The target was a type II toxin-antitoxin system VapC family toxin from a Rubrobacteraceae bacterium.

Target sequence: MSADAGGAAQASGPTVIDASAVLAWLRDEPGSDTVAGRLDGSFLSAVNLSEVLQKHLAVGTLSGPEAAGFAGDLASLGLSVVPFREREAALAAVLWDETRRLGLGLADRACMATAVGFGLPALTADRPWAEVEWKGLSVELIR

Starting minibinder sequence: MVREEVAEIIRRLAGSSDPALKELRREAEEALMAYLKSLFSKGSARARALRSLERVVEEAARFLR

This is the structural model for those sequences.
Amino acid sequence: MSADAGGAAQASGPTVIDASAVLAWLRDEPGSDTVAGRLDGSFLSAVNLSEVLQKHLAVGTLSGPEAAGFAGDLASLGLSVVPFREREAALAAVLWDETRRLGLGLADRACMATAVGFGLPALTADRPWAEVEWKGLSVELIR
Amino acid sequence: MVREEVAEIIRRLAGSSDPALKELRREAEEALMAYLKSLFSKGSARARALRSLERVVEEAARFLR
């Protein structure tokens, strides 16, 4: 099924974006334009933010001060970083049984839990997410 | 910092209906996006992105005086 059949209009609206989609945007990978069009009004779990930043601090492409300012920069573009709290932790734990065989870890479940809690779709580049069956979870793929 | 000035310009222009100010906000957003992408690459992209941010600040000064 063509996820882009409706163009920008069909892809509009708030989402909760995972680390893979954010990285695809930052690195100009396939799906980058889809993510760029969904930044405004969307959310990113602090767990997934940490994932994105840590990956590039380790290889030296991002400095500590740049990492510290990154959430504010995302907010200027309309992407709000949101905390991972007790409710998200509980939902992420409950999601474990439905996600473990797909190789999806805690950070993936943090995004899903945030999406369920907000009643918004989760936006990801990771195709196995589409196989997760959970009441209240809607998954959109960027490619 | 020029990045912070651009972020402030984007906030100040939020919700404007003036076509020139909407275009300036779009340009500011594009410059900030390019800067963020440059943090995840090596080479001269960061210097170019910083110059684009500087141009946005200069343009905004003409509109927001």

All structures and binding outcomes here were predicted from models of the target–binder complex, not measured.

The first mutant of the starting design, the initial template, combined I10V, R11H, L36N and F40L. Binder I10 lay against target S76 and R11 grazed it; L36 rested on target F70 and D73, and F40 on L26, V52, H56 and F70. With these mutations, the binder was predicted to bind far less tightly, and it could not be placed reliably on the target. Losing hydrophobic surface at L36 and F40 was a plausible cause, though no mutation was isolated.

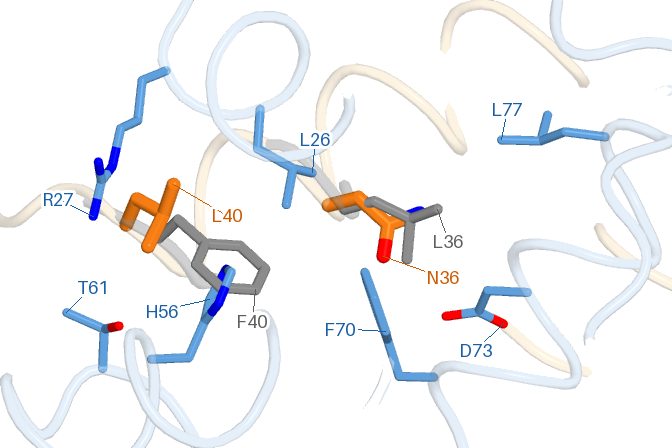
F40L and L36N near target L26, H56, F70 and D73, with old side chains gray, new ones orange and target residues blue. The close-ups each come from a single predicted structure, whose polar contacts are dashed; the text goes by what most predictions agree on, which may be fewer bonds.

L36F alone changed the leucine that met target F70 and D73. It left the predicted hold on the target far looser than the template's, with no dependable binding position. Phenylalanine is also hydrophobic, so the likely problem was fitting a larger, rigid ring into the leucine's space.

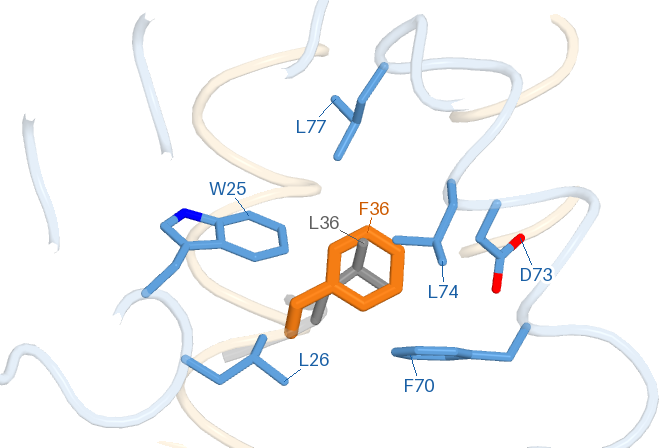
L36F among target W25, F70, D73 and L77.

The next mutant carried L32V, L36A, K37S and R46K. Binder L32 touched target D73 and L77, beside L36. K37 lay along target W25 and L26 and formed a salt bridge with D28, while R46 paired with target E66 and hydrogen-bonded to the T61 backbone. With these introduced, predicted affinity fell steeply, and the modelled placement became uncertain. Shortening three contact residues on helix 2 probably removed too much of the binding surface.

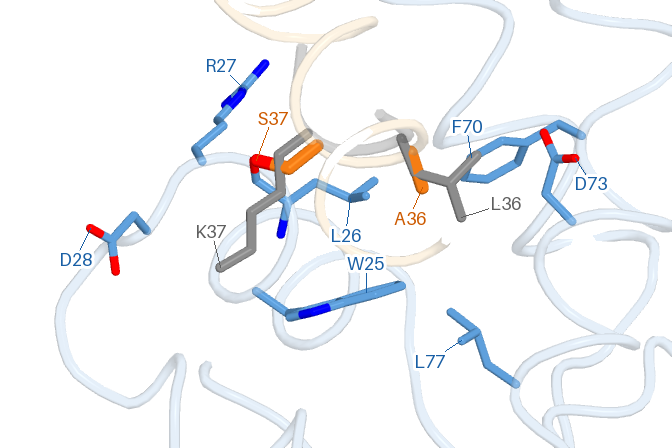
K37S and L36A near target W25, D28, F70 and D73.

R3A, E29I, L39F and R46E came together. Binder R3 formed a salt bridge with target D73, E29 touched L77, L39 met L62, E66 and F70, and R46 paired with E66. The computed verdict was a weaker binder. A3 made no lasting contact, I29 still touched target L77, and F39 missed F70, although binder F40 gained target L23. E46 put a negative charge beside target E66, so repulsion likely contributed.

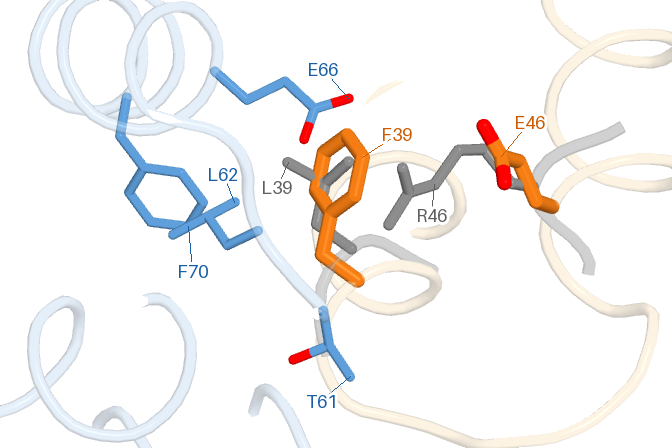
L39F and R46E near target T61, L62, E66 and F70.

K37L replaced only the lysine spanning target W25, L26 and D28. It was expected to lower affinity sharply, and no convincing complex emerged. Lysine offers both a long hydrocarbon stem and a charged tip. Leucine, like serine earlier, lacked the reach and charge to pair with target D28, which could explain the loss.

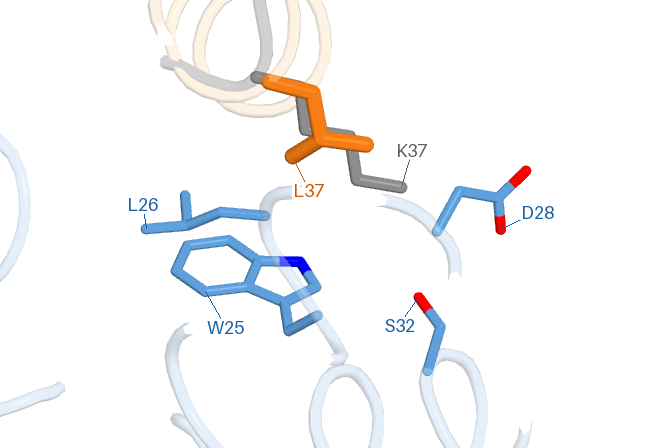
K37L beside target W25, L26 and D28.

R3S, A7R, F40W and R46K were made together. Binder R3 paired with target D73, A7 only brushed S76, F40 sat against L26, V52, H56 and F70, and R46 engaged T61 and E66. With these mutations, the binder was predicted to bind more tightly, and this mutant became the template.

S3 let go of target D73, but R7 took over the salt bridge, lay across G69 and G72, and hydrogen-bonded to the G69 backbone. Glycines have no side chain, leaving room for an arginine to approach. W40 now met target R27, K55 and H56, whose long stems and ring suit a broad aromatic face. K46 kept both of the arginine's partners. Elsewhere, binder M1, V2 and R25 gained target P65, D73 and D40, respectively, while binder L39 lost E66. R7 and W40 were plausible contributors, but neither was tested alone.

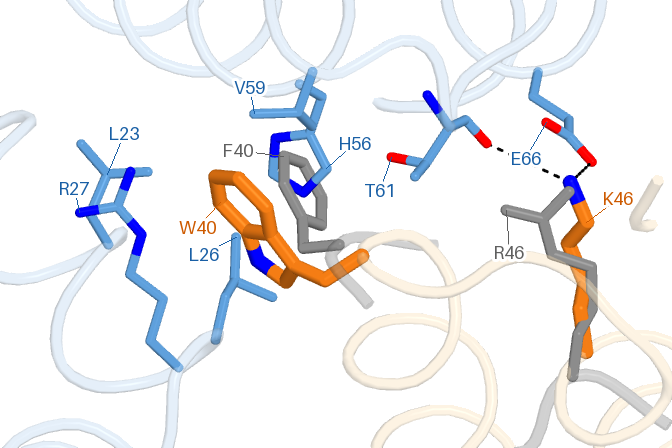
F40W and R46K near target R27, H56, T61 and E66.

M1V changed the binder's first residue, which rested on target P65. It left the modelled hold tighter and was carried into the template. V1 only skimmed target P65 and E66, while binder L39 regained E66. The shorter side chain may have let its neighbours settle better, though the contacts offered little explanation.

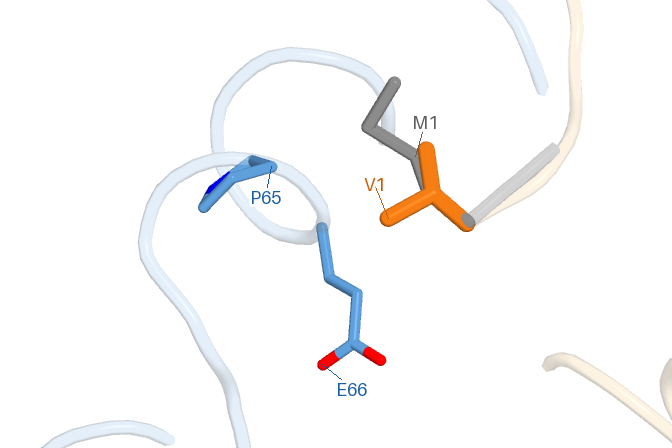
M1V beside target P65 and E66.

The following mutant combined R25H, E29L, M33A and S41V. Binder R25 paired with target D40, E29 touched L77, M33 covered W25 and L77, and S41 grazed T61. With these introduced, predicted affinity rose, and all four joined the template. L29 kept target L77, A33 and V41 made only glancing contact, and H25 gave up the salt bridge. Binder L32 gained target S76, while K46 lost its hydrogen bond to T61. Leucine probably suited the nonpolar L77 better than glutamate had, but the gain belonged to the whole group.

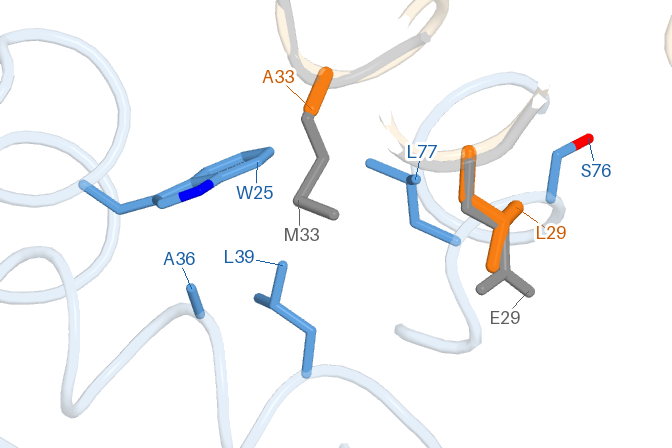
M33A and E29L near target W25, S76 and L77.

A14K altered a helix 1 alanine with no stable target contact. The prediction was an essentially equivalent binder, and the template was retained. K14 did form a salt bridge with target D40. At the exposed rim of an interface, water competes for both charges, which may be why the pair added so little.

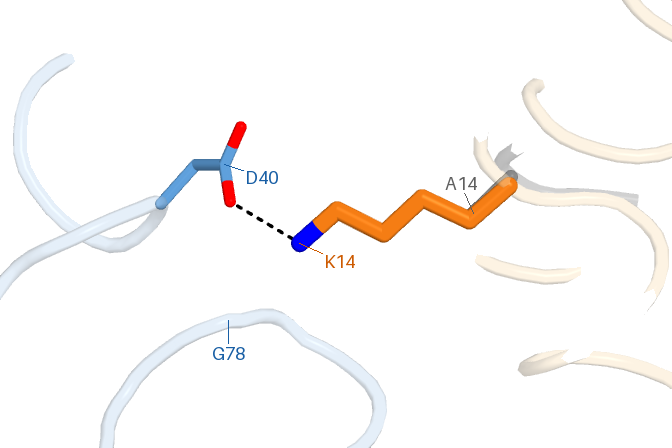
A14K near target D40 and G78.

V57I changed a helix 3 residue that also lay clear of the target. It was expected to reduce affinity greatly. I57 made no target contact either, yet binder L32 lost target D73 and S76, and binder V1 and V2 shifted to form backbone hydrogen bonds with D73. The extra carbon may have disturbed the binder's own helix packing and so displaced its binding face.

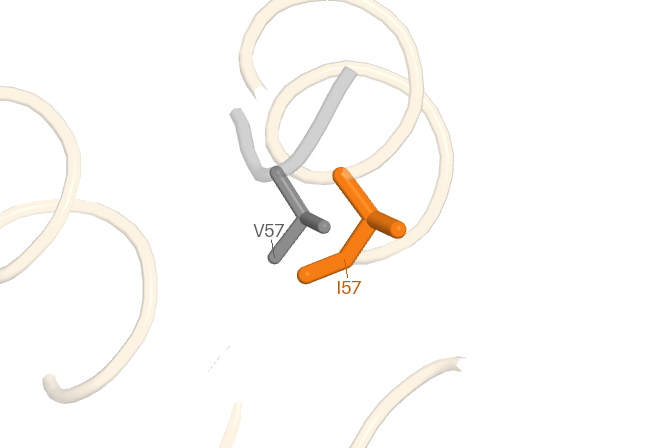
V57I, with no target residue close enough to show.

V1I, L36F, L39I and K42A followed. Binder V1 skimmed target P65 and E66, L36 met F70 and D73, and K42 touched T61. L39 contacted target L62, E66 and F70, and its backbone hydrogen-bonded to T61. With these mutations, the binder was predicted to bind much less tightly, and its position was unresolved. L36F had done the same alone on an earlier template, so it could have been sufficient here.

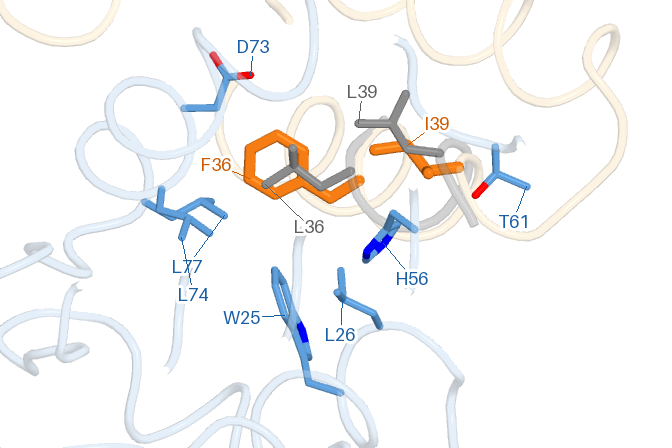
L36F and L39I near target W25, H56, T61 and D73.

Another mutant carried I10F, Y35F, L36I and K42N. Binder I10 touched target S76, Y35 brushed E66 and D73, L36 lay on F70 and D73, and K42 met T61. The set left the predicted hold far looser. F10 kept target S76, while F35 and N42 made no lasting contact. I36 added target W25 and L77 to its partners, but binder L32 lost D73 and binder K37 lost L26. Isoleucine branches nearer the backbone than leucine and may have nudged helix 2 out of place, though the other mutations could share the blame.

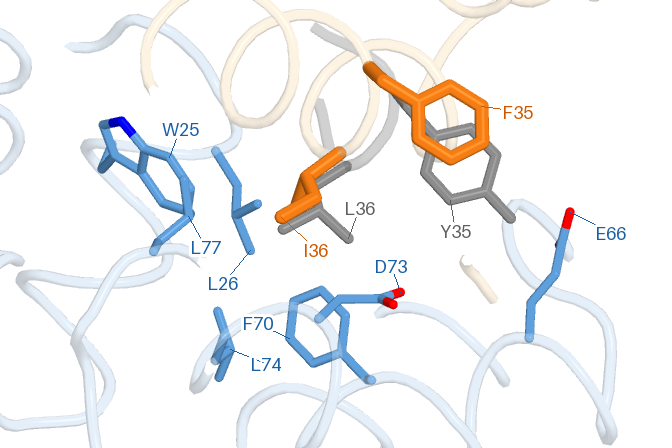
L36I and Y35F near target W25, E66, F70, D73 and L77.

R7N, A33K, L39V and V41I were combined next. Binder R7 engaged target G69, G72 and D73, and L39 met L62, E66 and F70; A33 grazed target W25 and L77, and V41 grazed T61. With these introduced, computed affinity dropped sharply. N7 hydrogen-bonded to target D73 and S76 but could not form a salt bridge, and V39 reached only T61. K33 leaned on target W25 and L77, I41 lost contact, and binder L32 came off D73 and S76. Lost charge at position 7 and poorer filling at 39 were likely costs.

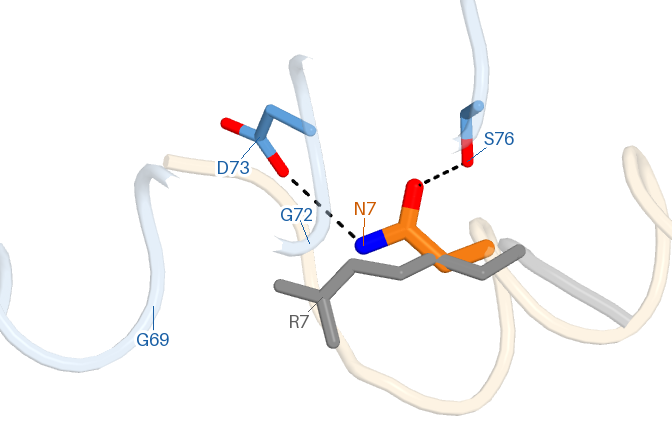
R7N near target G69, G72, D73 and S76.

F63L changed a residue near the binder's C-terminus that made no steady contact with the target. The modelled verdict was a comparable binder, so the template stayed. L63 also remained off the interface, and binder K46 merely lay less closely against target E66. This position apparently tolerated a smaller hydrophobic residue.

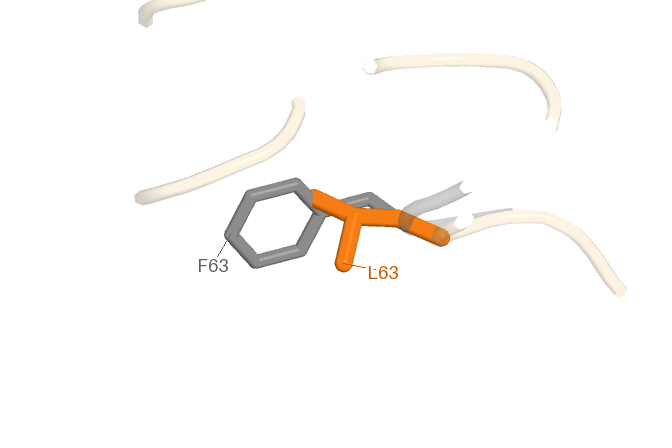
F63L, with no target residue nearby to draw.

R7Q, A33K, W40I and V41A revisited R7's salt bridge with target D73, the light contacts of A33 and V41, and W40's seat on target R27, K55, H56 and V59. Together they were expected to lower affinity. Q7 touched target G72 and hydrogen-bonded to D73, K33 again met W25 and L77, and A41 still grazed T61. I40 reached target L26, R27 and H56 but missed K55 and V59. A neutral amide and a small aliphatic group were probably poor substitutes for a charge and a broad ring.

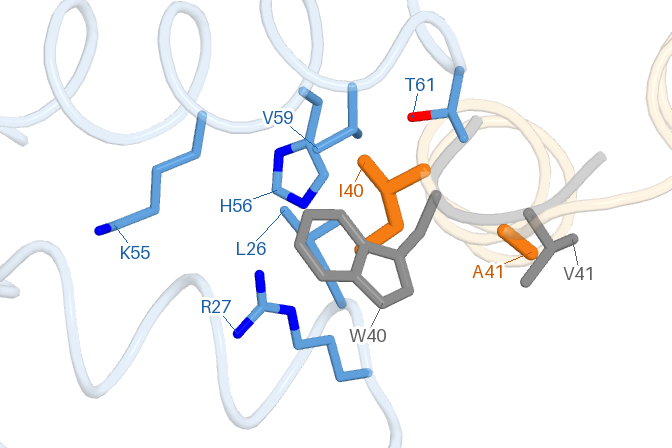
W40I and V41A near target L26, R27, K55, H56, V59 and T61.

E27Q neutralized a helix 2 glutamate with no persistent target contact. With it, the binder was predicted to bind about as tightly, and the template was kept. Q27 stayed off the target, although binder W40 picked up target L23. The charge evidently mattered little this far from the interface.

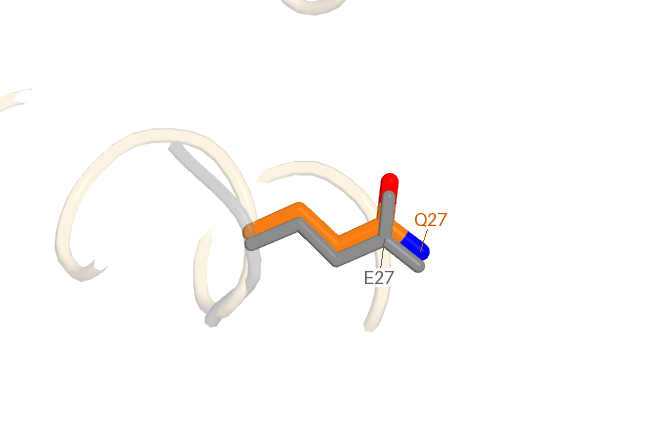
E27Q, with no target residue within drawing range.

V1Q, V2I, Y35E and L39Y made up another mutant. Binder V1 skimmed target P65 and E66, V2 touched D73, Y35 brushed E66 and D73, and L39 lay against L62, E66 and F70. The combination left the predicted hold much looser. Q1 gained target G69 and a hydrogen bond to the E66 backbone, I2 kept D73, and binder W40 added a hydrogen bond to target H56. However, Y39 gained target H56 while losing F70, and E35 brought a negative charge close to D73. Repulsion and the altered fit probably outweighed the new bonds.

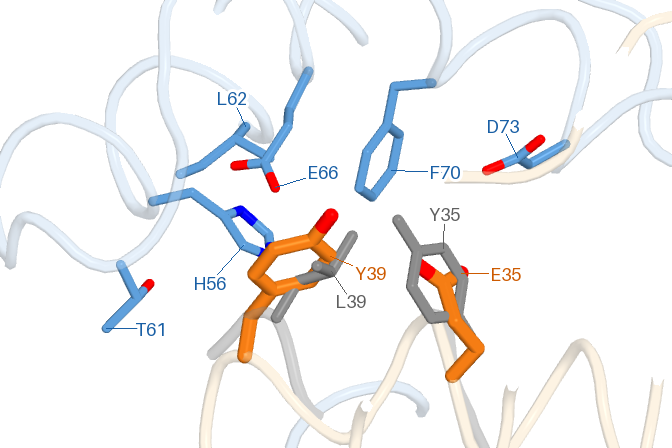
L39Y and Y35E near target H56, L62, E66, F70 and D73.

A61R replaced a helix 3 alanine that lay away from the target. With it introduced, predicted affinity held roughly steady, and it was not adopted. R61 found no target partner, which likely explained its lack of effect; binder K46 only eased away from target E66.

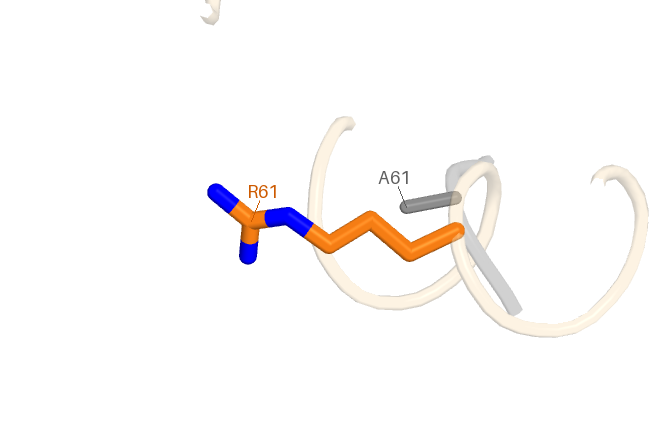
A61R, with no target residue near enough to include.

The best design overall carried M1V, R3S, A7R, R25H, E29L, M33A, F40W, S41V and R46K. It was predicted to bind far better than the starting design, with a confidently modelled interface.

Final sequence: VVSEEVREIIRRLAGSSDPALKELHREALEALAAYLKSLWVKGSAKARALRSLERVVEEAARFLR

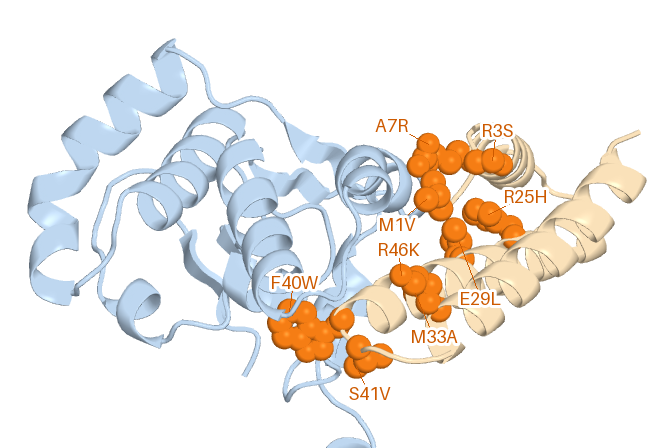
The final complex, with the target pale blue, the binder pale orange and side chains that differ from the start as orange spheres.

The predictions favored a closely fitted hydrophobic face on binder helix 2: leucines at 29 and 32 against target L77, leucine at 36 against F70 and D73, leucine at 39 against L62, E66 and F70, and a large aromatic at 40, with tryptophan covering R27, K55, H56 and V59. Around this face they favored positive residues opposite the target's acids, with binder K37 at D28, R7 at D73, and lysine or arginine at 46 beside E66. Binder V2, I10 and K42 completed the edges at target D73, S76 and T61. The evidence was most direct for L36 and K37, each changed alone; most other preferences came from grouped mutations.

The predictions argued against replacing binder L36 or L39, even with other hydrophobic residues, removing the charge at 7 or 37, placing acids near target E66 or D73, and enlarging V57 despite its distance from the interface. An extra salt bridge to target D40 brought no predicted benefit. Overall, they favored side chains matched in shape and charge to the target over simply adding contacts.